# Design review: an antibody Fv against a DUF4258 domain-containing protein

The target is a DUF4258 domain-containing protein from Negativicutes; the sequence shown may be one domain of it.

Target sequence: MYWTEHVGKRLIKRSISPDEVIQVLLHGQIIEHYEDDYPFPSCLSFSMIGTRPLHVVCSIGNGQLFIITAYEPDPTEWDTTFTKRRKEGGLS

Starting antibody, heavy and light variable domains: VH: EVQLVESGGGLVQPKGSLKLSCAASGFTFSDFNMNWVRQAPGKGLEWVARILKKARDSVTYYADSVKDRFTISRDDSQSMLYLQMNNLKTEDTAMYYCVRLKDQYWGQGTSVTVSS VL: DIQMTQSPASLSASVGETVTITCRASGNIYKHLAWFQQKQGKSPQLLVYNTNKLADGVPSRFSGSGSGTQYSLKINSLQPEDFGSYYCQHNDLNTSTFGGGTKLEIK

Predicted starting complex, target first:
Amino acid sequence: MYWTEHVGKRLIKRSISPDEVIQVLLHGQIIEHYEDDYPFPSCLSFSMIGTRPLHVVCSIGNGQLFIITAYEPDPTEWDTTFTKRRKEGGLS
Amino acid sequence: EVQLVESGGGLVQPKGSLKLSCAASGFTFSDFNMNWVRQAPGKGLEWVARILKKARDSVTYYADSVKDRFTISRDDSQSMLYLQMNNLKTEDTAMYYCVRLKDQYWGQGTSVTVSS
Amino acid sequence: DIQMTQSPASLSASVGETVTITCRASGNIYKHLAWFQQKQGKSPQLLVYNTNKLADGVPSRFSGSGSGTQYSLKINSLQPEDFGSYYCQHNDLNTSTFGGGTKLEIK
Repeated sequence: MYWTEHVGKRLIKRSISPDEVIQVLLHGQIIEHYEDDYPFPSCLSFSMIGTRPLHVVCSIGNGQLFIITAYEPDPTEWDTTFTKRRKEGGLS
Repeated sequence: EVQLVESGGGLVQPKGSLKLSCAASGFTFSDFNMNWVRQAPGKGLEWVARILKKARDSVTYYADSVKDRFTISRDDSQSMLYLQMNNLKTEDTAMYYCVRLKDQYWGQGTSVTVSS
Repeated sequence: DIQMTQSPASLSASVGETVTITCRASGNIYKHLAWFQQKQGKSPQLLVYNTNKLADGVPSRFSGSGSGTQYSLKINSLQPEDFGSYYCQHNDLNTSTFGGGTKLEIK
């Protein structure tokens, strides 16, 4: 498991610990696949950590697992299960 | 058609600063990772920095040679990519390209010369 | 970090010949390799992506191959417009790496 200093600083600002990220990866569920992500495909994993919902975006490249970002899902963008995106309002 | 137009290059003294801009058009800018790549005169290509698309939290990455001196940023509302270059060195002299590497769209480049 | 070693550094060939340029990666890059052509005074142009897929408008005399750590660009029946520099390129998540380049000169 690997992440850069920039990602680490962002996680600290969001009060997300390395242990919480590990728990999402070990016990969470993959809720989206991003096969077209560049340079490597990535996926979005979700888990509740206690009462706290967390999303972790990760990618596997060159045999290594990269943590791209993690966050608490925004309720304006995600449904109450934290697993499905809200549709935009009804204008087409 | 996809277009990337760099600007802001010029002559600057060592330890000076310069900010490069790239105006993007012809695509939804916020959906793409963006990169800066440079080429010193008569030399090969060197990747400088990457900023991920908005959906990937606009995470940034840097080549070791520019880390802590250069800052890549984006303004998705204006479809602009930036490179703030501080503490410039003569080794930073190059043509700087704005690049959408996923499907390989390159700008024409903007020239930076760092010379006393 | 993956390092890319490109060879040869320069190459001289006649119109009509077939040439091959190679890139070796320091570890498995899983066919995530692109080839670029750069003419003097111009920005690089994509030739091949994902090892063997031709970019739009690229003549079929260009072909790419490889797997694991070893990759090649082949140019069949060399034309006068093919001279210039060629670069391989691989992306890692946190870095991007170009090969050192090959200058192709037409005799």

Every pose and every effect on binding described here comes from a structure prediction model, not from a laboratory test. Residues are numbered sequentially along each chain shown.

## Heavy D57Q with light D92L

The mutant carrying heavy D57Q and light D92L is predicted to be severely damaging, so the starting antibody remains the parent sequence. Heavy Asp57, in CDR-H2, forms salt bridges with target Arg10 and Arg14, a hydrogen bond to Thr69 and a backbone hydrogen bond to Arg10. Light Asp92, in CDR-L3, only grazes the target around Phe40 and Asn62. The model places the mutant too uncertainly for its new contacts to be read. Losing the negative charge opposite two arginines is a likely contributor, but the two mutations are not separated here.

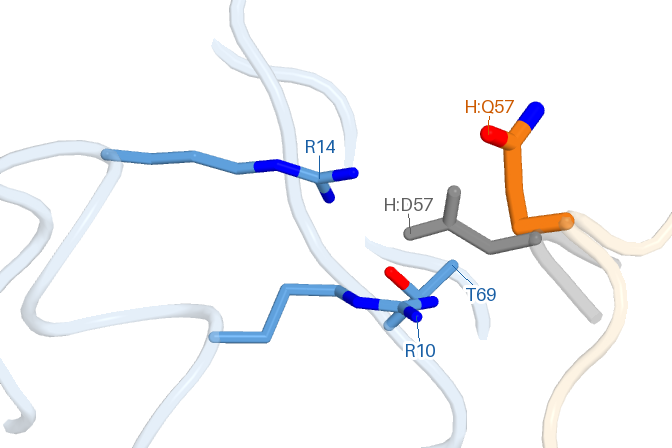
Close-up of heavy D57Q, with the old side chain in gray, the new one in orange and target residues Arg10, Arg14 and Thr69 in blue; the mutant is laid onto the earlier pose. Only one of the repeated predictions is pictured each time, with dashes for its possible hydrogen bonds; the text goes by what most predictions agree on, which may be fewer bonds.

## Heavy N33F with light H32N

Together, heavy N33F and light H32N are predicted to be advantageous, and this mutant becomes the parent sequence. In CDR-H1, the side chain of heavy Asn33 hydrogen-bonds to the backbone of target Tyr38; Phe33 instead lies against Tyr38. In CDR-L1, light residue 32 touches Phe40 both as His and as Asn. Heavy Gln104 gains a hydrogen bond to Tyr38, while heavy Lys102 loses one to the backbone of Asp36. An aromatic side chain plausibly suits the tyrosine, though the gain belongs to the pair.

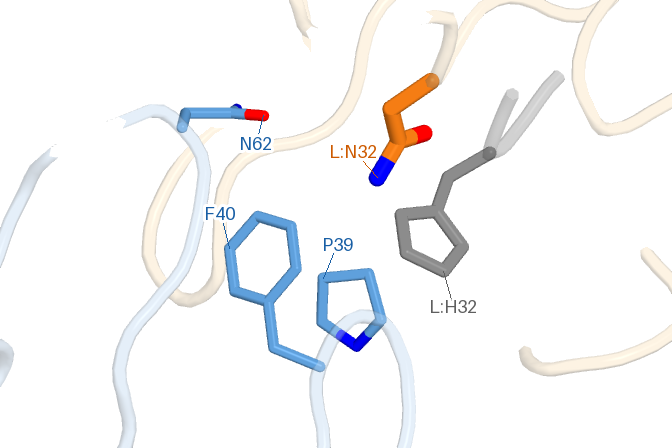
Close-up of light H32N with target residues Pro39, Phe40 and Asn62.

## Heavy D57S

Heavy D57S, made alone, is predicted to be severely damaging, and the parent sequence stands. Asp57 still holds its salt bridges to target Arg10 and Arg14 and its hydrogen bond to Thr69. With Ser there, the model offers no reliable placement, so no replacement contacts can be described. Serine is short and uncharged, and probably cannot stand in for an acid facing two arginines.

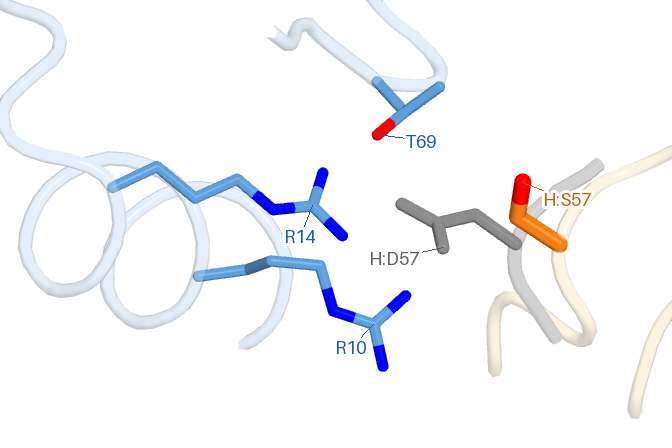
Close-up of heavy D57S with target residues Arg10, Arg14 and Thr69, the mutant laid onto the earlier pose.

## Heavy R56D with heavy S58T

The double mutant R56D and S58T, both in CDR-H2, is predicted to be damaging and is not kept. Heavy Arg56 lies against target Tyr34 and forms a salt bridge with Asp37. Asp56 touches Ile68 instead and places a negative charge near that same Asp37. Position 58 has only marginal contact as Ser and no steady contact as Thr. Nearby, heavy Val59 loses Val7 and heavy Tyr61 loses Thr4. Repulsion between like charges is a reasonable explanation, although S58T may also contribute.

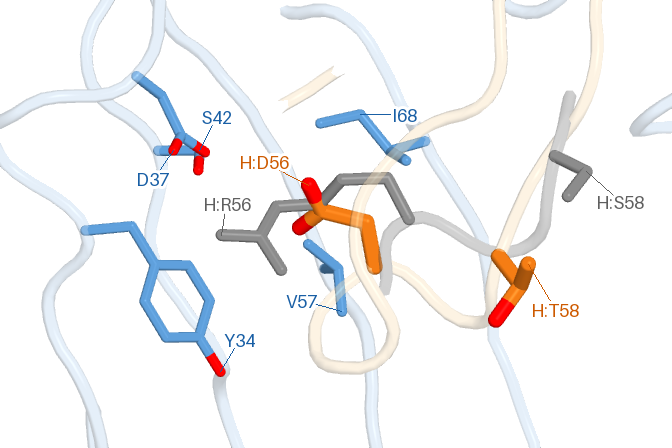
Close-up of heavy R56D and S58T with target residues Tyr34, Asp37, Ser42, Val57 and Ile68.

## Heavy F33W

Heavy F33W is predicted to be tolerated, with binding about unchanged, and the parent sequence keeps Phe33. The larger Trp33 still rests on target Tyr38 and also reaches Asp37. Heavy Lys102 regains its hydrogen bond to the backbone of Asp36, while light Leu93 loses contact with Phe40. Both side chains are aromatic, which may be why they are nearly interchangeable beside Tyr38.

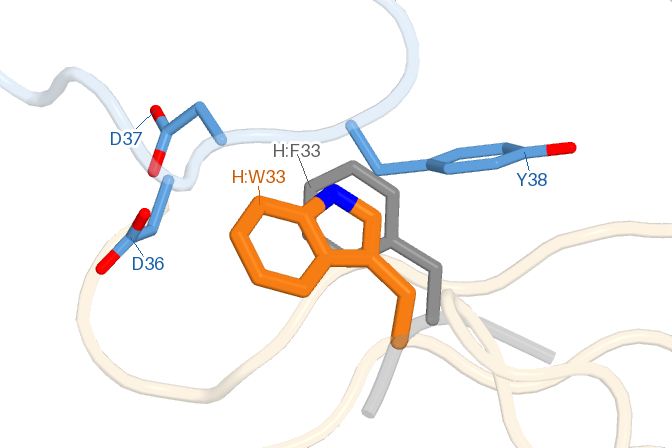
Close-up of heavy F33W with target residues Asp36, Asp37 and Tyr38.

## Heavy V59W with light D92P

Combining heavy V59W and light D92P is predicted to be severely damaging, leaving the parent sequence as it was. Heavy Val59, at the end of CDR-H2, sits against target Val7. Light Asp92 now hydrogen-bonds to Asn62 and touches Phe66. The mutant has no dependable pose from which to read new contacts. Tryptophan is much bulkier than valine and proline cannot replace aspartate's polar group, so either mutation could be at fault.

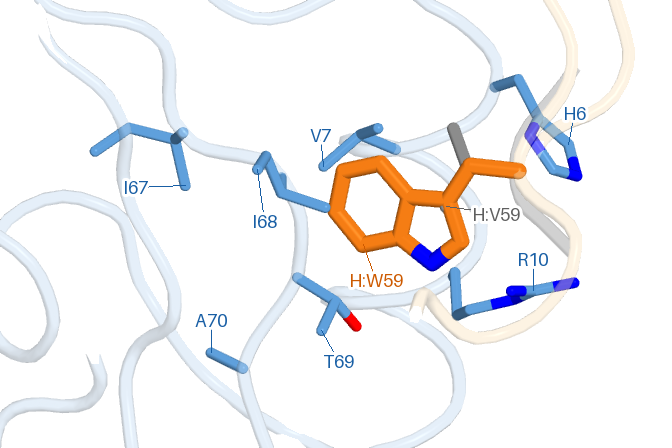
Close-up of heavy V59W with target residues His6, Val7, Arg10, Ile67, Ile68, Thr69 and Ala70, the mutant laid onto the earlier pose.

## Heavy R56H

Heavy R56H is predicted to be advantageous, and the mutant becomes the new parent sequence. Arg56 contributes its salt bridge to target Asp37 and its contact with Tyr34. His56 keeps Tyr34, adds Val57 and Ile68, and hydrogen-bonds to both Asp37 and Ser42. Heavy Phe33 also gains contact with Asp37, though heavy Val59 loses Val7 and heavy Gln104 loses its hydrogen bond to Tyr38. Histidine probably suits this mixed site because its ring can meet nonpolar neighbors while its nitrogens serve polar ones.

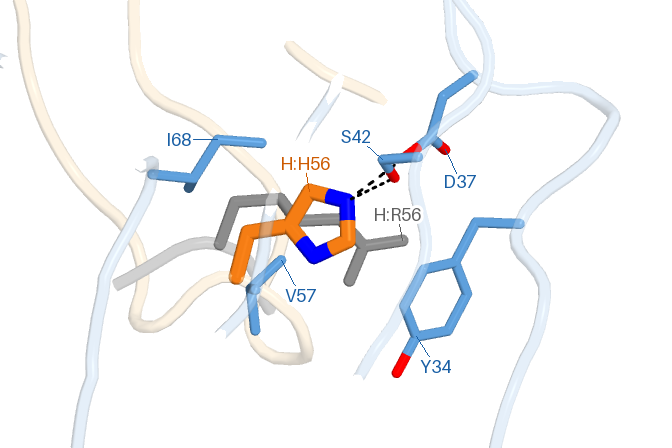
Close-up of heavy R56H with target residues Tyr34, Asp37, Ser42, Val57 and Ile68.

## Light N91H with light L93R

The pair N91H and L93R, both in light CDR-L3, is predicted to be damaging, and the parent sequence is retained. Light Asn91 hydrogen-bonds to target Tyr38 and touches Tyr38 and Pro39; His91 keeps the touching but not the hydrogen bond. Light Leu93 sits among Phe40, Phe66 and Ile68, of which Arg93 keeps only Phe66. A charged side chain is likely a poor match for that greasy cluster, but the share due to each mutation is unknown.

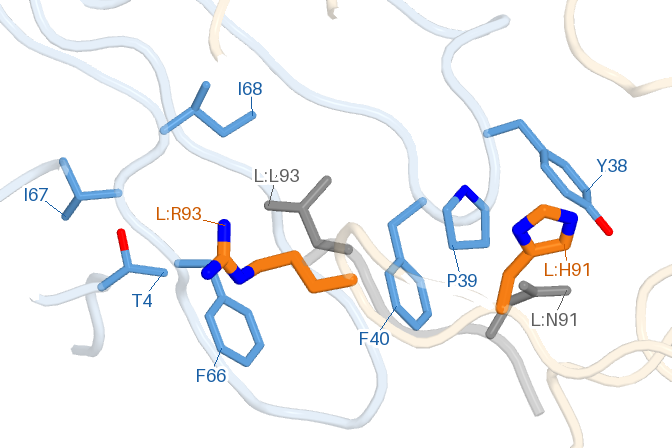
Close-up of light N91H and L93R with target residues Thr4, Tyr38, Pro39, Phe40, Phe66, Ile67 and Ile68.

## Heavy L101R

Heavy L101R is predicted to be damaging, so Leu101 stays in the parent sequence. This CDR-H3 residue contacts target Tyr38 both as Leu and as Arg. The recorded loss is next door, where heavy Lys102 gives up its hydrogen bond to the backbone of Asp36. Replacing a nonpolar side chain with a charged one may weaken the fit against the tyrosine ring, but the contacts explain the result only in part.

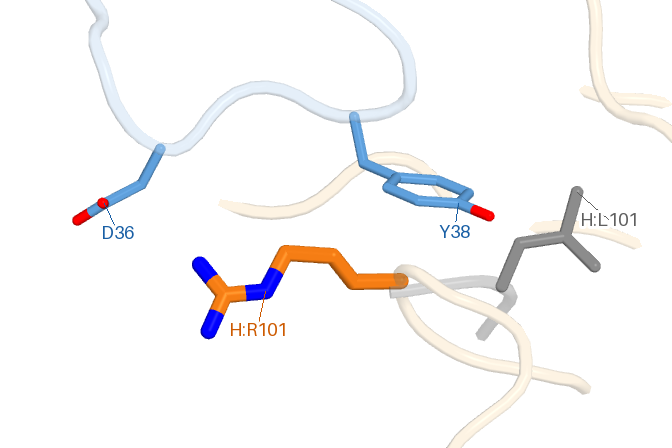
Close-up of heavy L101R with target residues Asp36 and Tyr38.

## Heavy D57Q

Heavy D57Q, now without a light-chain partner, is predicted to be damaging, and Asp57 remains. Gln57 touches target Thr69 and Tyr71, but the salt bridges to Arg10 and Arg14 and the hydrogen bond to Thr69 are gone. Glutamine is polar and longer than aspartate, yet uncharged, which suggests that the charge matters here.

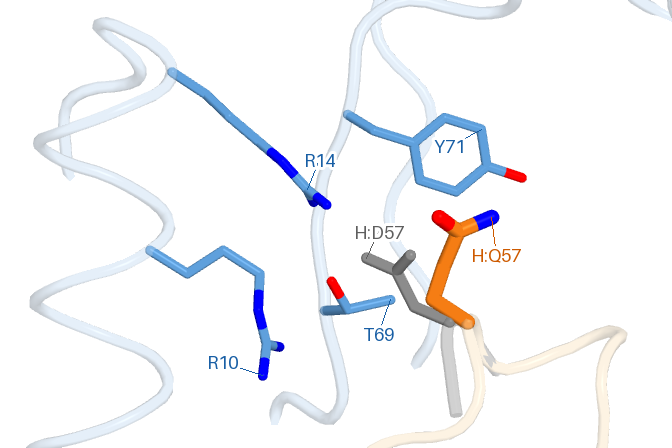
Close-up of heavy D57Q with target residues Arg10, Arg14, Thr69 and Tyr71.

## Light Y30L with light D92V

The light-chain double mutant Y30L and D92V is predicted to be severely damaging, and the parent sequence is unchanged. In CDR-L1, light Tyr30 touches target Asn62 and Gly63; Leu30 moves to Tyr2, Gln64 and Phe66, with a backbone hydrogen bond to Asn62. In CDR-L3, Asp92 gives up its hydrogen bond to Asn62, and Val92 has only faint contact with Phe66. Valine cannot replace that polar link, a plausible part of the loss, but this mutant alone does not divide the blame.

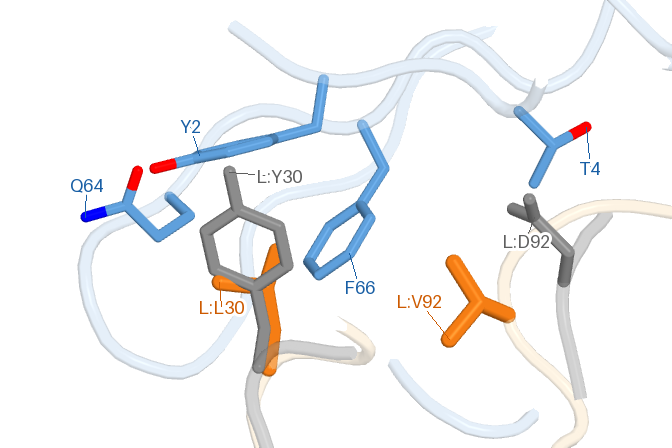
Close-up of light Y30L and D92V with target residues Tyr2, Thr4, Gln64 and Phe66, the old binder laid onto the new pose.

## Heavy D57N with light Y30S

Heavy D57N combined with light Y30S is predicted to be severely damaging and is set aside. Asn57 loses every listed contact of Asp57 with target Arg10, Arg14 and Thr69, leaving a faint touch on Tyr71. Light Ser30 keeps only a backbone hydrogen bond to Asn62. The whole pose shifts, and heavy His56 loses Ser42 and Ile68. Removing the acid's charge is a likely factor, with the role of Y30S unresolved.

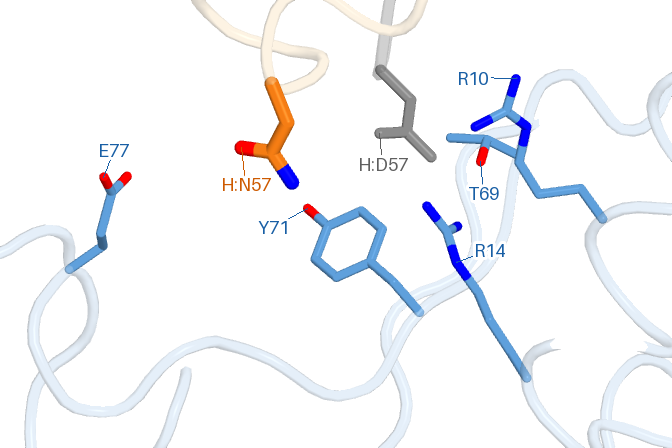
Close-up of heavy D57N from the double mutant, with target residues Arg10, Arg14, Thr69, Tyr71 and Glu77.

## Heavy D57N

On its own, heavy D57N is predicted to be severely damaging, and the parent sequence still carries Asp57. The pose again shifts: Asn57 is left with slight contact to target Tyr71, and heavy His56 again loses Ser42 and Ile68. New backbone hydrogen bonds from heavy Ala55 to Arg85 and heavy Thr60 to Arg10 do not compensate in the prediction. Asparagine is close to aspartate in size but neutral, so lost charge is the simplest inference. This mutation alone is enough for a large predicted loss.

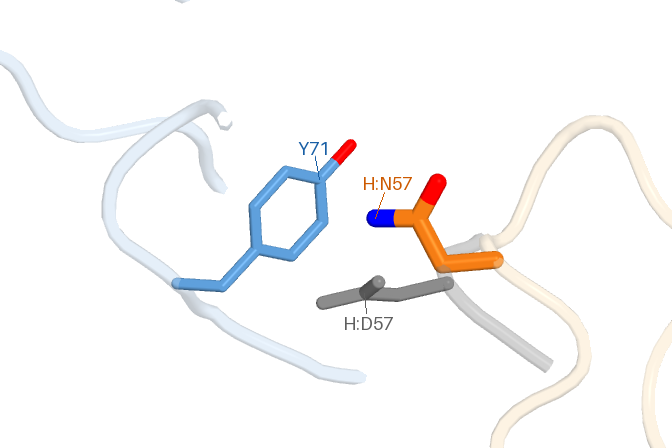
Close-up of heavy D57N with target residue Tyr71, the old binder laid onto the new pose.

## Heavy D57E

Heavy D57E is predicted to be advantageous, and the mutant becomes the parent sequence. Glu57 keeps the salt bridges to target Arg10 and Arg14 and the hydrogen bond to Thr69, and adds contact with Tyr71. The backbone hydrogen bond to Arg10 is no longer listed, and neither are two hydrogen bonds elsewhere, from heavy Lys102 to the backbone of Asp36 and from light Asn94 to Tyr2. Glutamate likely works because it keeps the negative charge on a slightly longer side chain.

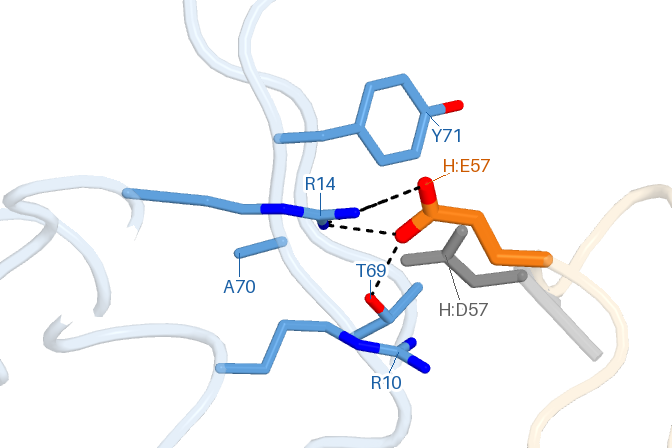
Close-up of heavy D57E with target residues Arg10, Arg14, Thr69, Ala70 and Tyr71.

## Light Y30L

Light Y30L, tested alone, is predicted to be tolerated, about level with the parent sequence, which keeps Tyr30. Leu30 still touches target Asn62 but loses Gly63. The modest change in contacts fits the neutral result, and suggests that an aromatic ring is not essential at this spot in CDR-L1.

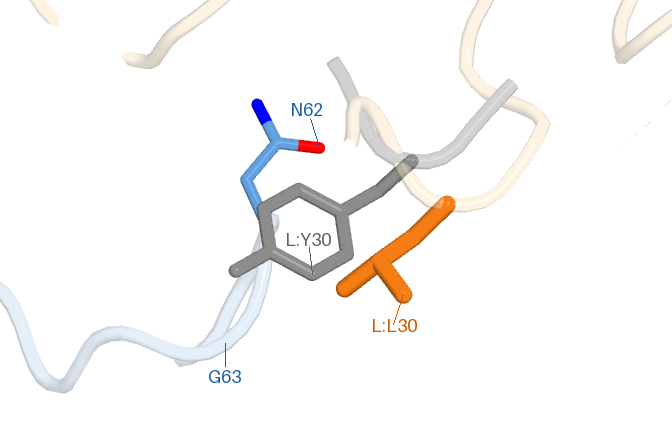
Close-up of light Y30L with target residues Asn62 and Gly63.

## Heavy K102E

Heavy K102E is predicted to be damaging, and Lys102 is kept. In CDR-H3, both Lys102 and Glu102 touch target Tyr38, so the direct contact hardly explains the loss. Elsewhere, light Asn32 loses its hydrogen bond to Asn62 while light Asn94 gains one to Tyr2. Reversing the charge near target Asp36 and Asp37 is a plausible reason.

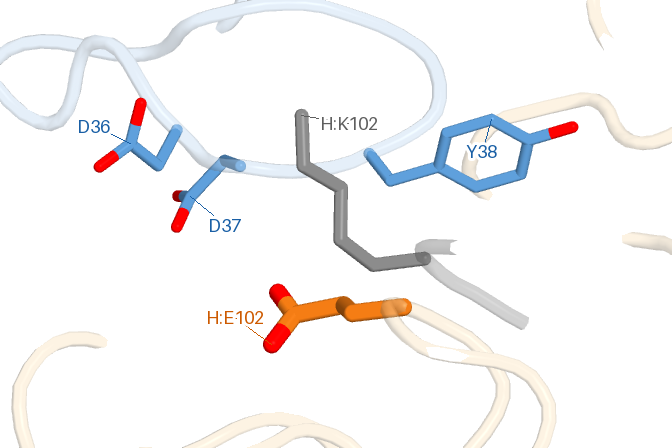
Close-up of heavy K102E with target residues Asp36, Asp37 and Tyr38.

## The resulting antibody

The best design overall is the D57E mutant, which combines heavy N33F, R56H and D57E with light H32N. It is predicted to bind far better than the starting antibody.

Final sequence: VH: EVQLVESGGGLVQPKGSLKLSCAASGFTFSDFFMNWVRQAPGKGLEWVARILKKAHESVTYYADSVKDRFTISRDDSQSMLYLQMNNLKTEDTAMYYCVRLKDQYWGQGTSVTVSS VL: DIQMTQSPASLSASVGETVTITCRASGNIYKNLAWFQQKQGKSPQLLVYNTNKLADGVPSRFSGSGSGTQYSLKINSLQPEDFGSYYCQHNDLNTSTFGGGTKLEIK

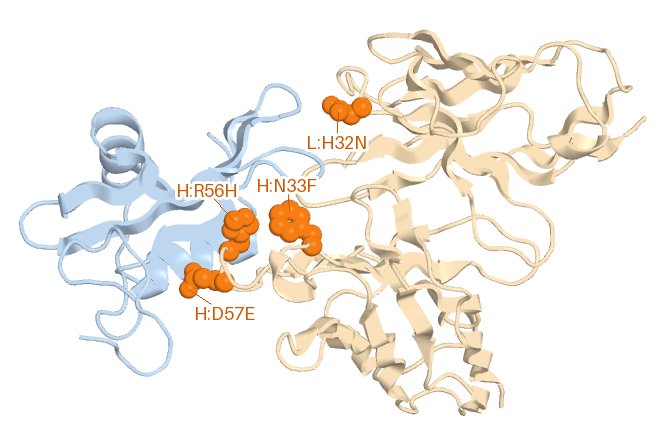
The whole final complex, with the target in pale blue, the binder in pale orange and the side chains that differ from the start as orange spheres.

## What this target wants from a binder

The predictions favor a heavy chain that places an acid at position 57, facing target Arg10 and Arg14. Glutamate is preferred to aspartate, and the neutral replacements Gln, Ser and Asn all lose ground. Beside it, position 56 favors histidine, which serves Asp37 and Ser42 as well as Tyr34, Val57 and Ile68.

Around target Tyr38, the predictions favor an aromatic residue at heavy 33, where Phe and Trp score alike, though Phe arrived together with light H32N. They also favor leucine at heavy 101 and lysine at heavy 102. Added negative charge near Asp36 and Asp37 is best avoided: K102E is damaging alone, and R56D is damaging alongside S58T.

On the light chain, the advice is less certain. Keeping Asn91 near Tyr38 and nonpolar Leu93 among Phe40, Phe66 and Ile68 looks sensible, but those positions were changed only together. Asp92, which reaches Asn62, also seems worth keeping: each replacement appeared in a severely damaging mutant, always with a second mutation. Its pairing with Y30L is the most telling, since Y30L alone is later tolerated, albeit in a different parent sequence. Light 30 therefore offers some freedom, at least for leucine. Bulk at heavy 59 remains a caution rather than a rule, because V59W was tried only with D92P.